Engineer: The target is a DUF503 domain-containing protein from a Clostridia bacterium, and the site spans strands, a helical surface and nearby loops. The binder is a nanobody, numbered sequentially rather than by an antibody scheme.

Target: MNSLRPGEKKKNMLVGTCFLTLYIHSSISLKDKRRVVQGLCHRLRKRFPVCVAEIDYQEYWQKAGLGVAYLSNESSQIYRVLQQVVNYVDCSADVEIVDFFIEIL

Starting binder: QVQLQESGGGLVQAGGSLRLSCTTSGFTSGITRLSWFRQAPGEEREFVGRIRISDGSTRYADSVKGRFTISRDNAKNTFYLQMNSLKTEDTAVYYCAALRLTPSGSYWGQGTQVTVSS

In silico complex, binder last:
């Protein structure tokens, strides 16, 4: 294993992110929205090797910004995993995807 | 790569009807849904409804449910938003949007203005 100097990056360490903007049509309060979003995050962590959190629109009753991250040494695997996450969320009955964006940092 | 163009907007009296069209062109393989959104001046973009490509199922925001209907033509390159029982609060720029999972992307039209007068 090679030591890294300060400021030096490991060459094959890639982080992919997916930001999802979600509409929660059944929600009538912040409490309802948070319950739906927390349940979704729990299911995502269970099914996929990802980090996930609500990162925007926390004050909205029917809108949520969900951030998902995955670390890999191959960009193709990052896209594969994050696209599987998006597909899983797309099939969920309790949210609608308004928009999403996948990026490798 | 995917091009979307809305048409059919205009001025209509409250209680009236209007049909918007969204024509798709370019590389459309892998599109999973076609959605309609709207935005009134000074407000955030609001979800209106969507049609899922795989099974044709639709879903609508509560504010338009029962009044608006999304459909698709037989050639499968044009989607419609039929708007009935229009209210002044429906006044907005209406956008169609397409989501593709592989390769990932979202695609938006330029919008068409709908104005509902009392």
């Amino acid at each position: 294993m090679n030591s890294l100097r300060p400021g030096e990056k490991k060459k094959n360490m890639l982080v992919g992110t997916c930001f999802l903007t979600l509409y929660i049509h059944s929600s009538i309060s912040l409490k309802d929205k948070r319950r739906v979003v927390q349940g979704l995050c729990h299911r995502l962590r269970k099914r996929f090797p990802v980090c996930v959190a609500e990162i925007d629109y926390q004050e909205y009753w029917q809108k949520a910004g969900l951030g998902v991250a995955y670390l890999s040494n191959e960009s193709s695997q990052i896209y594969r995993v994050l696209q599987q996450v998006v597909n899983y969320v797309d099939c969920s009955a309790d949210v609608e995807i308004v928009d999403f964006f996948i990026e490798i940092l | 790569q995917v091009q979307l163009q809305e048409s059919g907007g205009g001025l209509v009296q409250a209680g009236g009807s209007l049909r918007l069209s969204c024509t798709t062109s370019g590389f459309t393989s892998g599109i999973t849904r076609l959605s309609w959104f709207r935005q009134a001046p000074g407000e955030e973009r609001e979800f209106v409804g969507r049609i899922r490509i795989s099974d044709g199922s639709t879903r609508y925001a509560d504010s338009v449910k029962g009044r608006f209907t999304i459909s698709r033509d037989n050639a499968k390159n044009t989607f419609y938003l039929q708007m009935n029982s229009l209210k002044t609060e429906d006044t907005a720029v209406y956008y169609c949007a397409a989501l593709r999972l592989t390769p990932s992307g979202s695609y938006w039209g330029q919008g068409t203005q709908v104005t509902v007068s009392s």

Analyst: All structures and binding outcomes here are computed predictions, not measurements. Each candidate is compared with the reference, the best design so far.

Engineer: Does S106G, in the binder's CDR3, impair binding?

Analyst: Yes, predicted binding is impaired. The serine hydrogen-bonds to target D99, and with glycine no reliable pose emerges. Losing the side chain may cost that contact and loosen the loop.

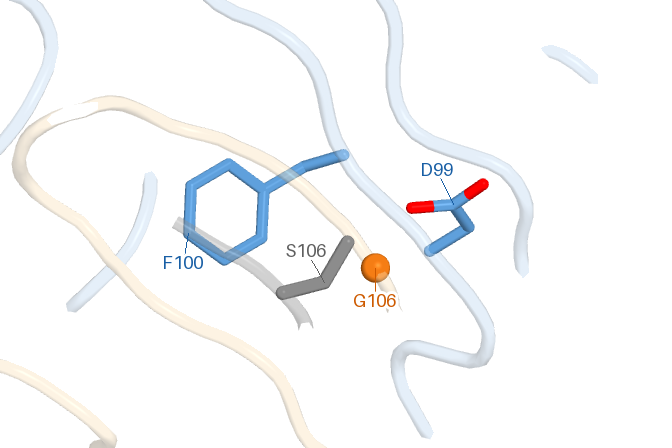
S106G beside target D99 and F100, with the old side chain gray, the new residue orange and the target's residues blue. Here and below, any dashes link polar atoms that lie close in one sampled model; only those that persist from model to model count as bonds in the text.

Engineer: How does R33Y/L99V/L101W/T102E, in CDR1 and CDR3, compare with the reference?

Analyst: It is predicted to bind more weakly. In the reference, binder R33 forms salt bridges with target D90 and E96, both leucines lie against target F100, and the threonine hydrogen-bonds to target Q83. The candidate's placement is uncertain, and no single substitution can be blamed.

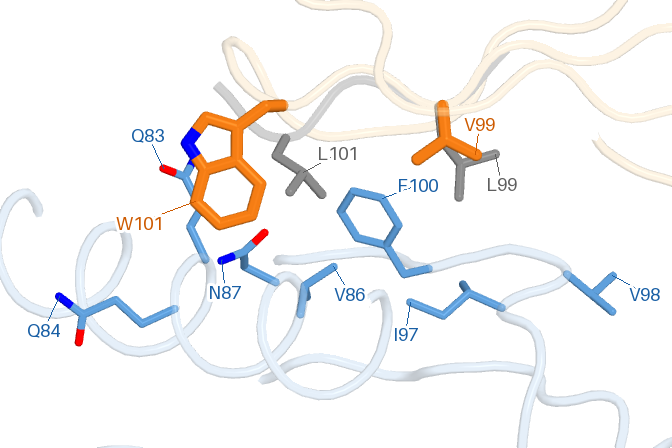
L101W and L99V laid onto the reference pose, near target Q83, V86, N87, I97 and F100.

Engineer: True or false: R59N, in CDR2, strengthens binding.

Analyst: False; predicted binding is essentially unchanged, so the arginine stays. Asparagine still rests against target H25 and replaces the salt bridge to target E96 with a hydrogen bond, suggesting that a neutral polar contact can suffice.

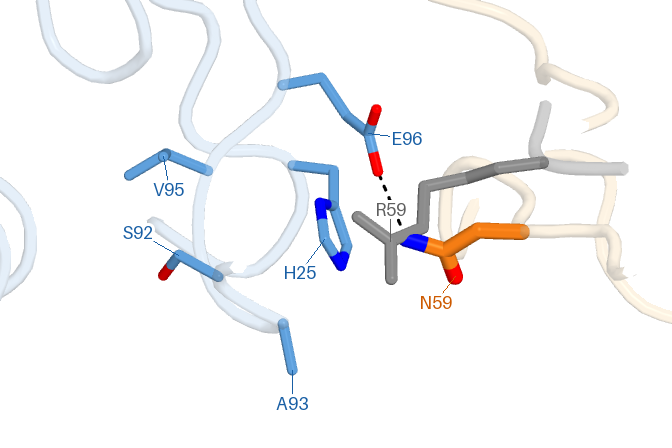
R59N with target H25, A93 and E96.

Engineer: Does R33I/R50N/R59Y/L101Y impair binding?

Analyst: Yes, severely, in the prediction. Binder R33, R50 and R59 all pair with target E96. Removing so much positive charge opposite an acidic patch is a plausible cause, though there is no dependable pose to inspect.

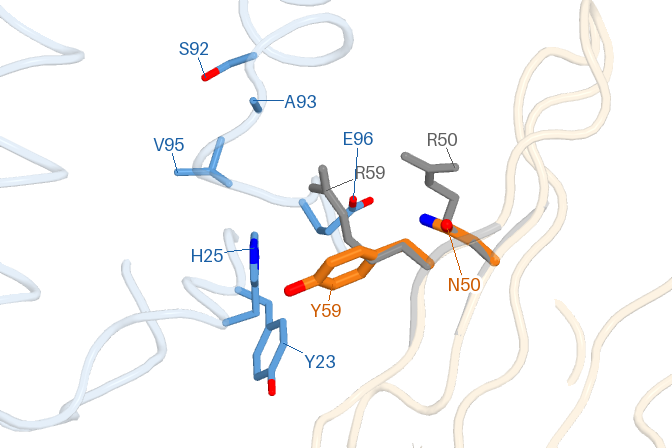
R59Y and R50N laid onto the reference pose, near target Y23, H25 and E96.

Engineer: Describe how R59Y binds on its own.

Analyst: More weakly than the reference, as modelled. Arginine reaches target H25, E96 and the backbone of A93, whereas the tyrosine candidate cannot be placed reliably. A rigid ring may fit poorly where arginine and asparagine are accepted.

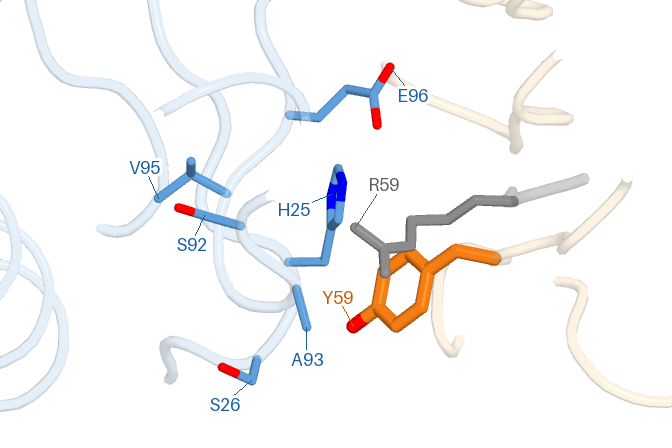
R59Y with target H25, A93 and E96.

Engineer: True or false: R33K strengthens binding.

Analyst: True, predicted binding improves, and this becomes the reference. Lysine keeps the salt bridges to target D90 and E96 and the hydrogen bond to the I97 backbone, but loses the one to the D90 backbone. Binder R52 gains a salt bridge with target D90, perhaps because lysine's smaller charged group leaves it room.

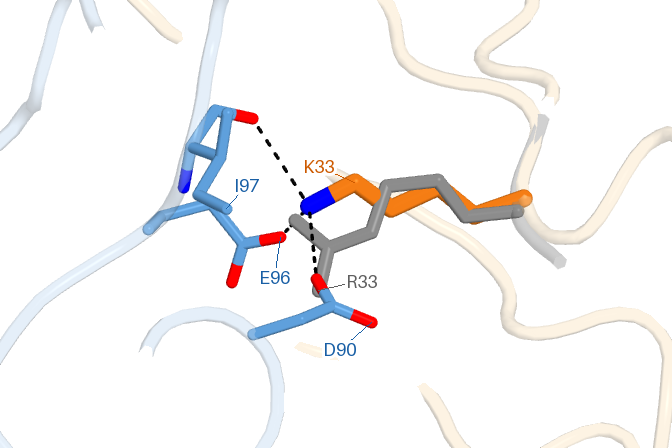
R33K with target D90, E96 and I97.

Engineer: Does S106T impair binding?

Analyst: No; predicted binding is left intact, and the reference stands. Threonine keeps the hydrogen bond to target D99 and adds packing there, while binder E44 loses its hydrogen bond to target Y60.

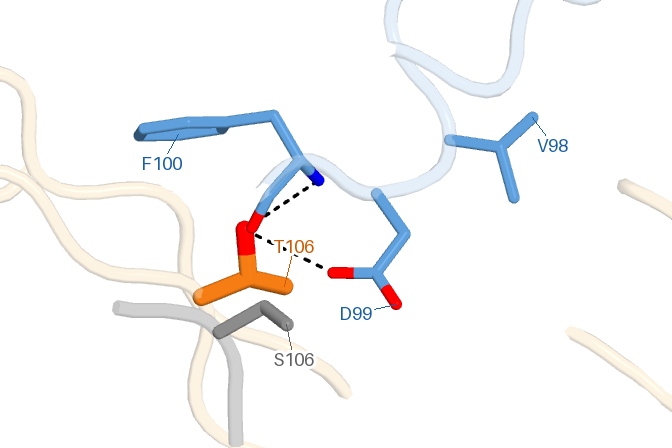
S106T with target V98, D99 and F100.

Engineer: How does R50N/R52N/L101T/T102Y, in CDR2 and CDR3, compare?

Analyst: It is expected to bind far more weakly. The substitutions remove arginines paired with target E96 and D90, along with a leucine nestled against target V86, N87 and F100. No trustworthy pose results, and the effects of charge and packing cannot be separated.

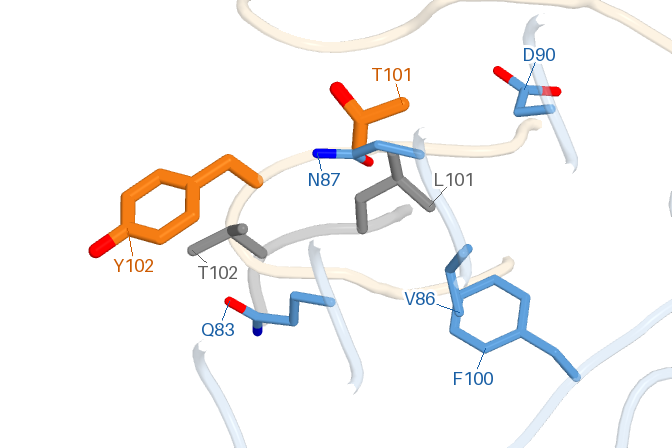
L101T and T102Y with target Q83, V86, N87 and F100.

Engineer: True or false: R52H strengthens binding.

Analyst: False; computed binding is about the same, so it is not adopted. Arginine makes a salt bridge and a backbone hydrogen bond with target D90, which histidine only grazes. Binder L99 gains contact with that aspartate. The charge at binder position 52 appears dispensable.

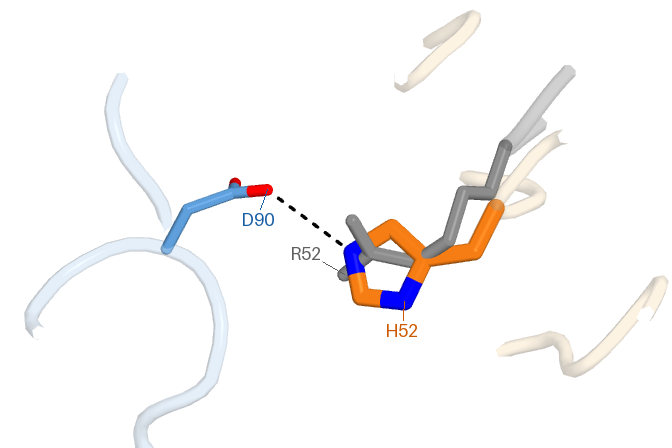
R52H with target D90.

Engineer: Does L99V alone impair binding?

Analyst: Yes, predicted binding is impaired. Leucine sits against target F100, which the shorter valine scarcely reaches. New contacts from binder S104 and S106, to target Q83 and F100 respectively, apparently do not compensate.

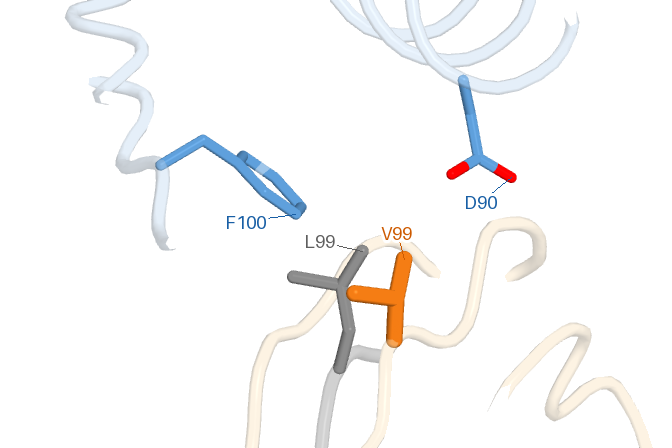
L99V with target D90 and F100.

Engineer: Describe how L99G binds.

Analyst: Far more weakly than the reference, by prediction. Glycine has no side chain to offer target F100, and the pose becomes uncertain. Together with valine, this suggests that the position needs hydrophobic reach.

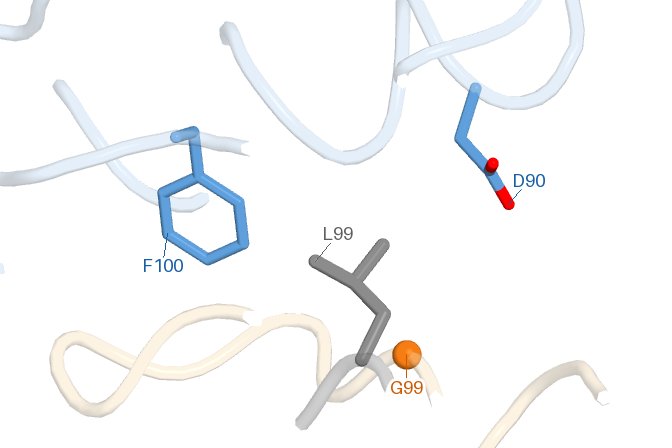
L99G with target D90 and F100.

Engineer: True or false: R59H strengthens binding.

Analyst: False; predicted binding gets weaker. Histidine hydrogen-bonds to target H25 but gives up arginine's contacts with target A93, E96 and the V95 backbone, although binder K33 gains packing against target D90. As with tyrosine, a ring seems ill-suited here.

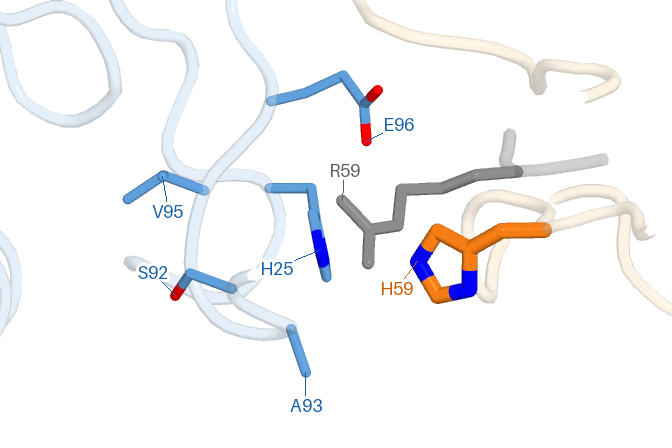
R59H with target H25, A93, V95 and E96.

Engineer: Does K33Y/R50Y/R52D/R59L impair binding?

Analyst: Yes, predicted binding falls sharply. Each replaced residue forms a salt bridge with target D90, E96 or both, and the candidate has no convincing pose. Stripping those charges while adding an aspartate probably leaves a poor match for the acidic patch.

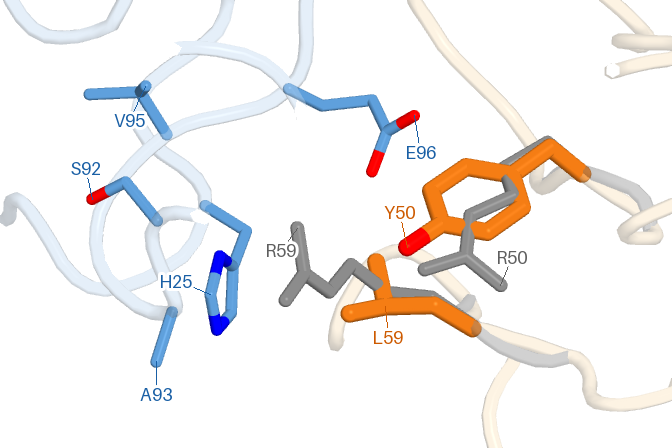
R59L and R50Y laid onto the reference pose, near target H25, A93 and E96.

Engineer: How does R52F/R100S/S104R/S106V, in CDR2 and CDR3, compare?

Analyst: It is predicted to bind far more tightly and becomes the reference. Binder F52 trades polar bonds to target D90 for packing against D90 and C91. Binder position 100 only brushes the target, before and after. Binder R104 keeps serine's contact with target F100, extends to Y79 and Q83, and hydrogen-bonds to Q83. Binder V106 exchanges the hydrogen bond to target D99 for packing along V98, D99 and F100.

Elsewhere, binder K33 and L99 gain packing against target D90, and framework F37 against target Y23. Binder E44 loses its bonds to target Y60 and K63, and binder R50 its packing against target E96. Broader nonpolar contact may explain the gain, but this candidate isolates no substitution.

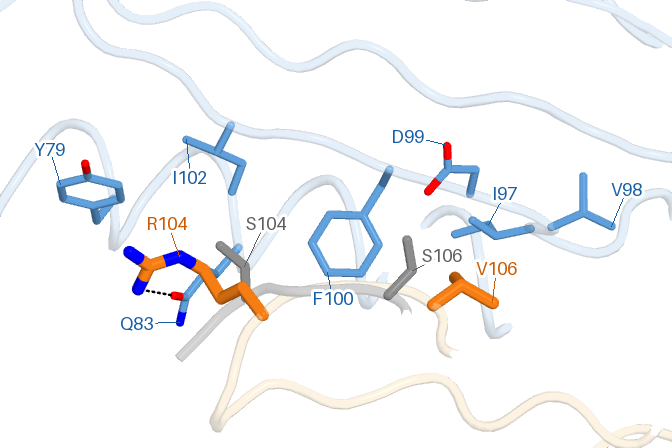
S104R and S106V with target Y79, Q83, V98, D99 and F100.

Engineer: True or false: R50H, in CDR2, strengthens binding.

Analyst: True, modelled binding improves, and the substitution is carried forward. In this reference the arginine hardly meets target E96, whereas histidine lies against it and forms a hydrogen bond. Binder R59 also gains packing against target H25. Fit may matter more here than a full positive charge.

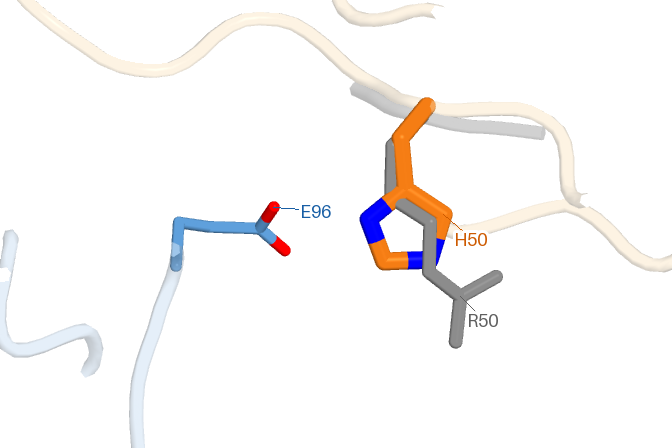
R50H with target E96.

Engineer: Does V106S, restoring the serine, impair binding?

Analyst: Yes, predicted binding is greatly impaired. Valine lies along target I97 through F100, while serine only touches D99 and hydrogen-bonds to the V98 backbone. Binder F37 loses contact with target Y23, though binder R59 regains a salt bridge to target E96. This isolates valine's importance in this design, probably as nonpolar cover for the strand.

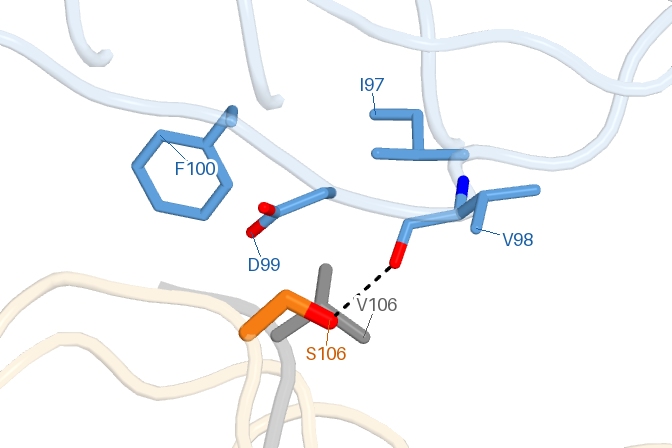
V106S with target I97, V98, D99 and F100.

Engineer: Describe how K33N binds.

Analyst: It is predicted to bind far more weakly than the reference. Lysine's salt bridges to target D90 and E96 disappear, and the binder adopts a different pose, with asparagine hydrogen-bonding to the backbone of target I102. The lysine probably helps set the binder's orientation.

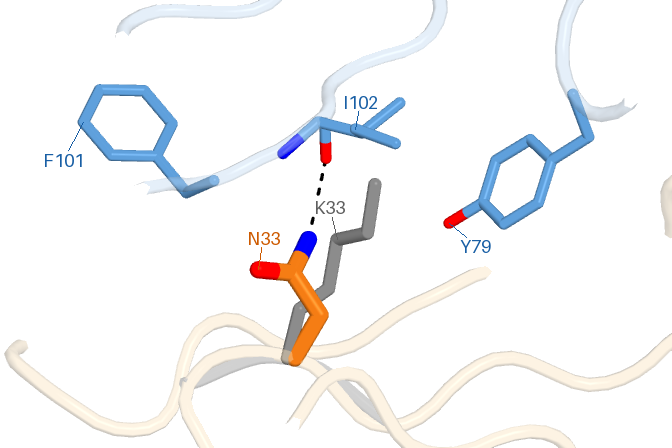
K33N with the old binder laid onto the new pose, near target Y79, F101 and I102.

Engineer: Which design is best overall?

Analyst: The one carrying R33K/R50H/R52F/R100S/S104R/V106 in place of the starting residues, with that valine coming from S106V. It is predicted to bind far better than the start, with a confidently modelled interface.

Final binder: QVQLQESGGGLVQAGGSLRLSCTTSGFTSGITKLSWFRQAPGEEREFVGHIFISDGSTRYADSVKGRFTISRDNAKNTFYLQMNSLKTEDTAVYYCAALSLTPRGVYWGQGTQVTVSS

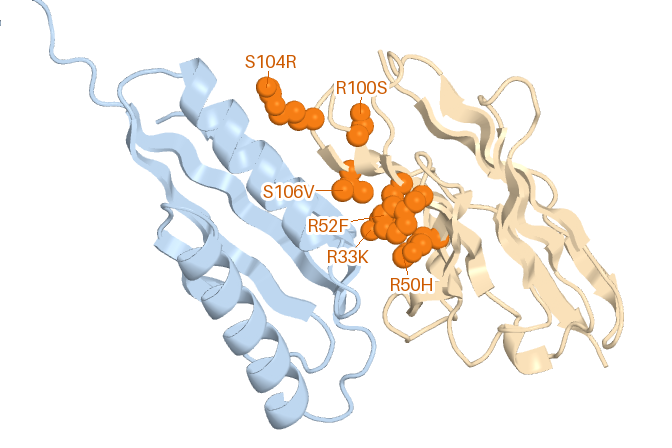
The final complex, with the target pale blue, the binder pale orange and side chains that differ from the start as orange spheres.

Engineer: What does this target want from a binder?

Analyst: The predictions favor charge pairing beside hydrophobic packing. The clearest preferences on the binder are lysine at 33, between target D90 and E96; leucine at 99, reaching target F100; and valine at 106, along target I97 through F100. Histidine at binder 50 suits target E96, and arginine at binder 59 lies against target H25, with asparagine tolerated in the starting design. Binder F52 and R104 add packing, though their separate worth is untested, and framework F37, F47 and W108 cover the area around target Y23, E96 and V98.

The predictions argue against shortening binder L99, placing serine or glycine at 106, putting tyrosine or histidine at 59, neutralizing 33, or stripping several positive charges at once from the face that meets the acidic patch.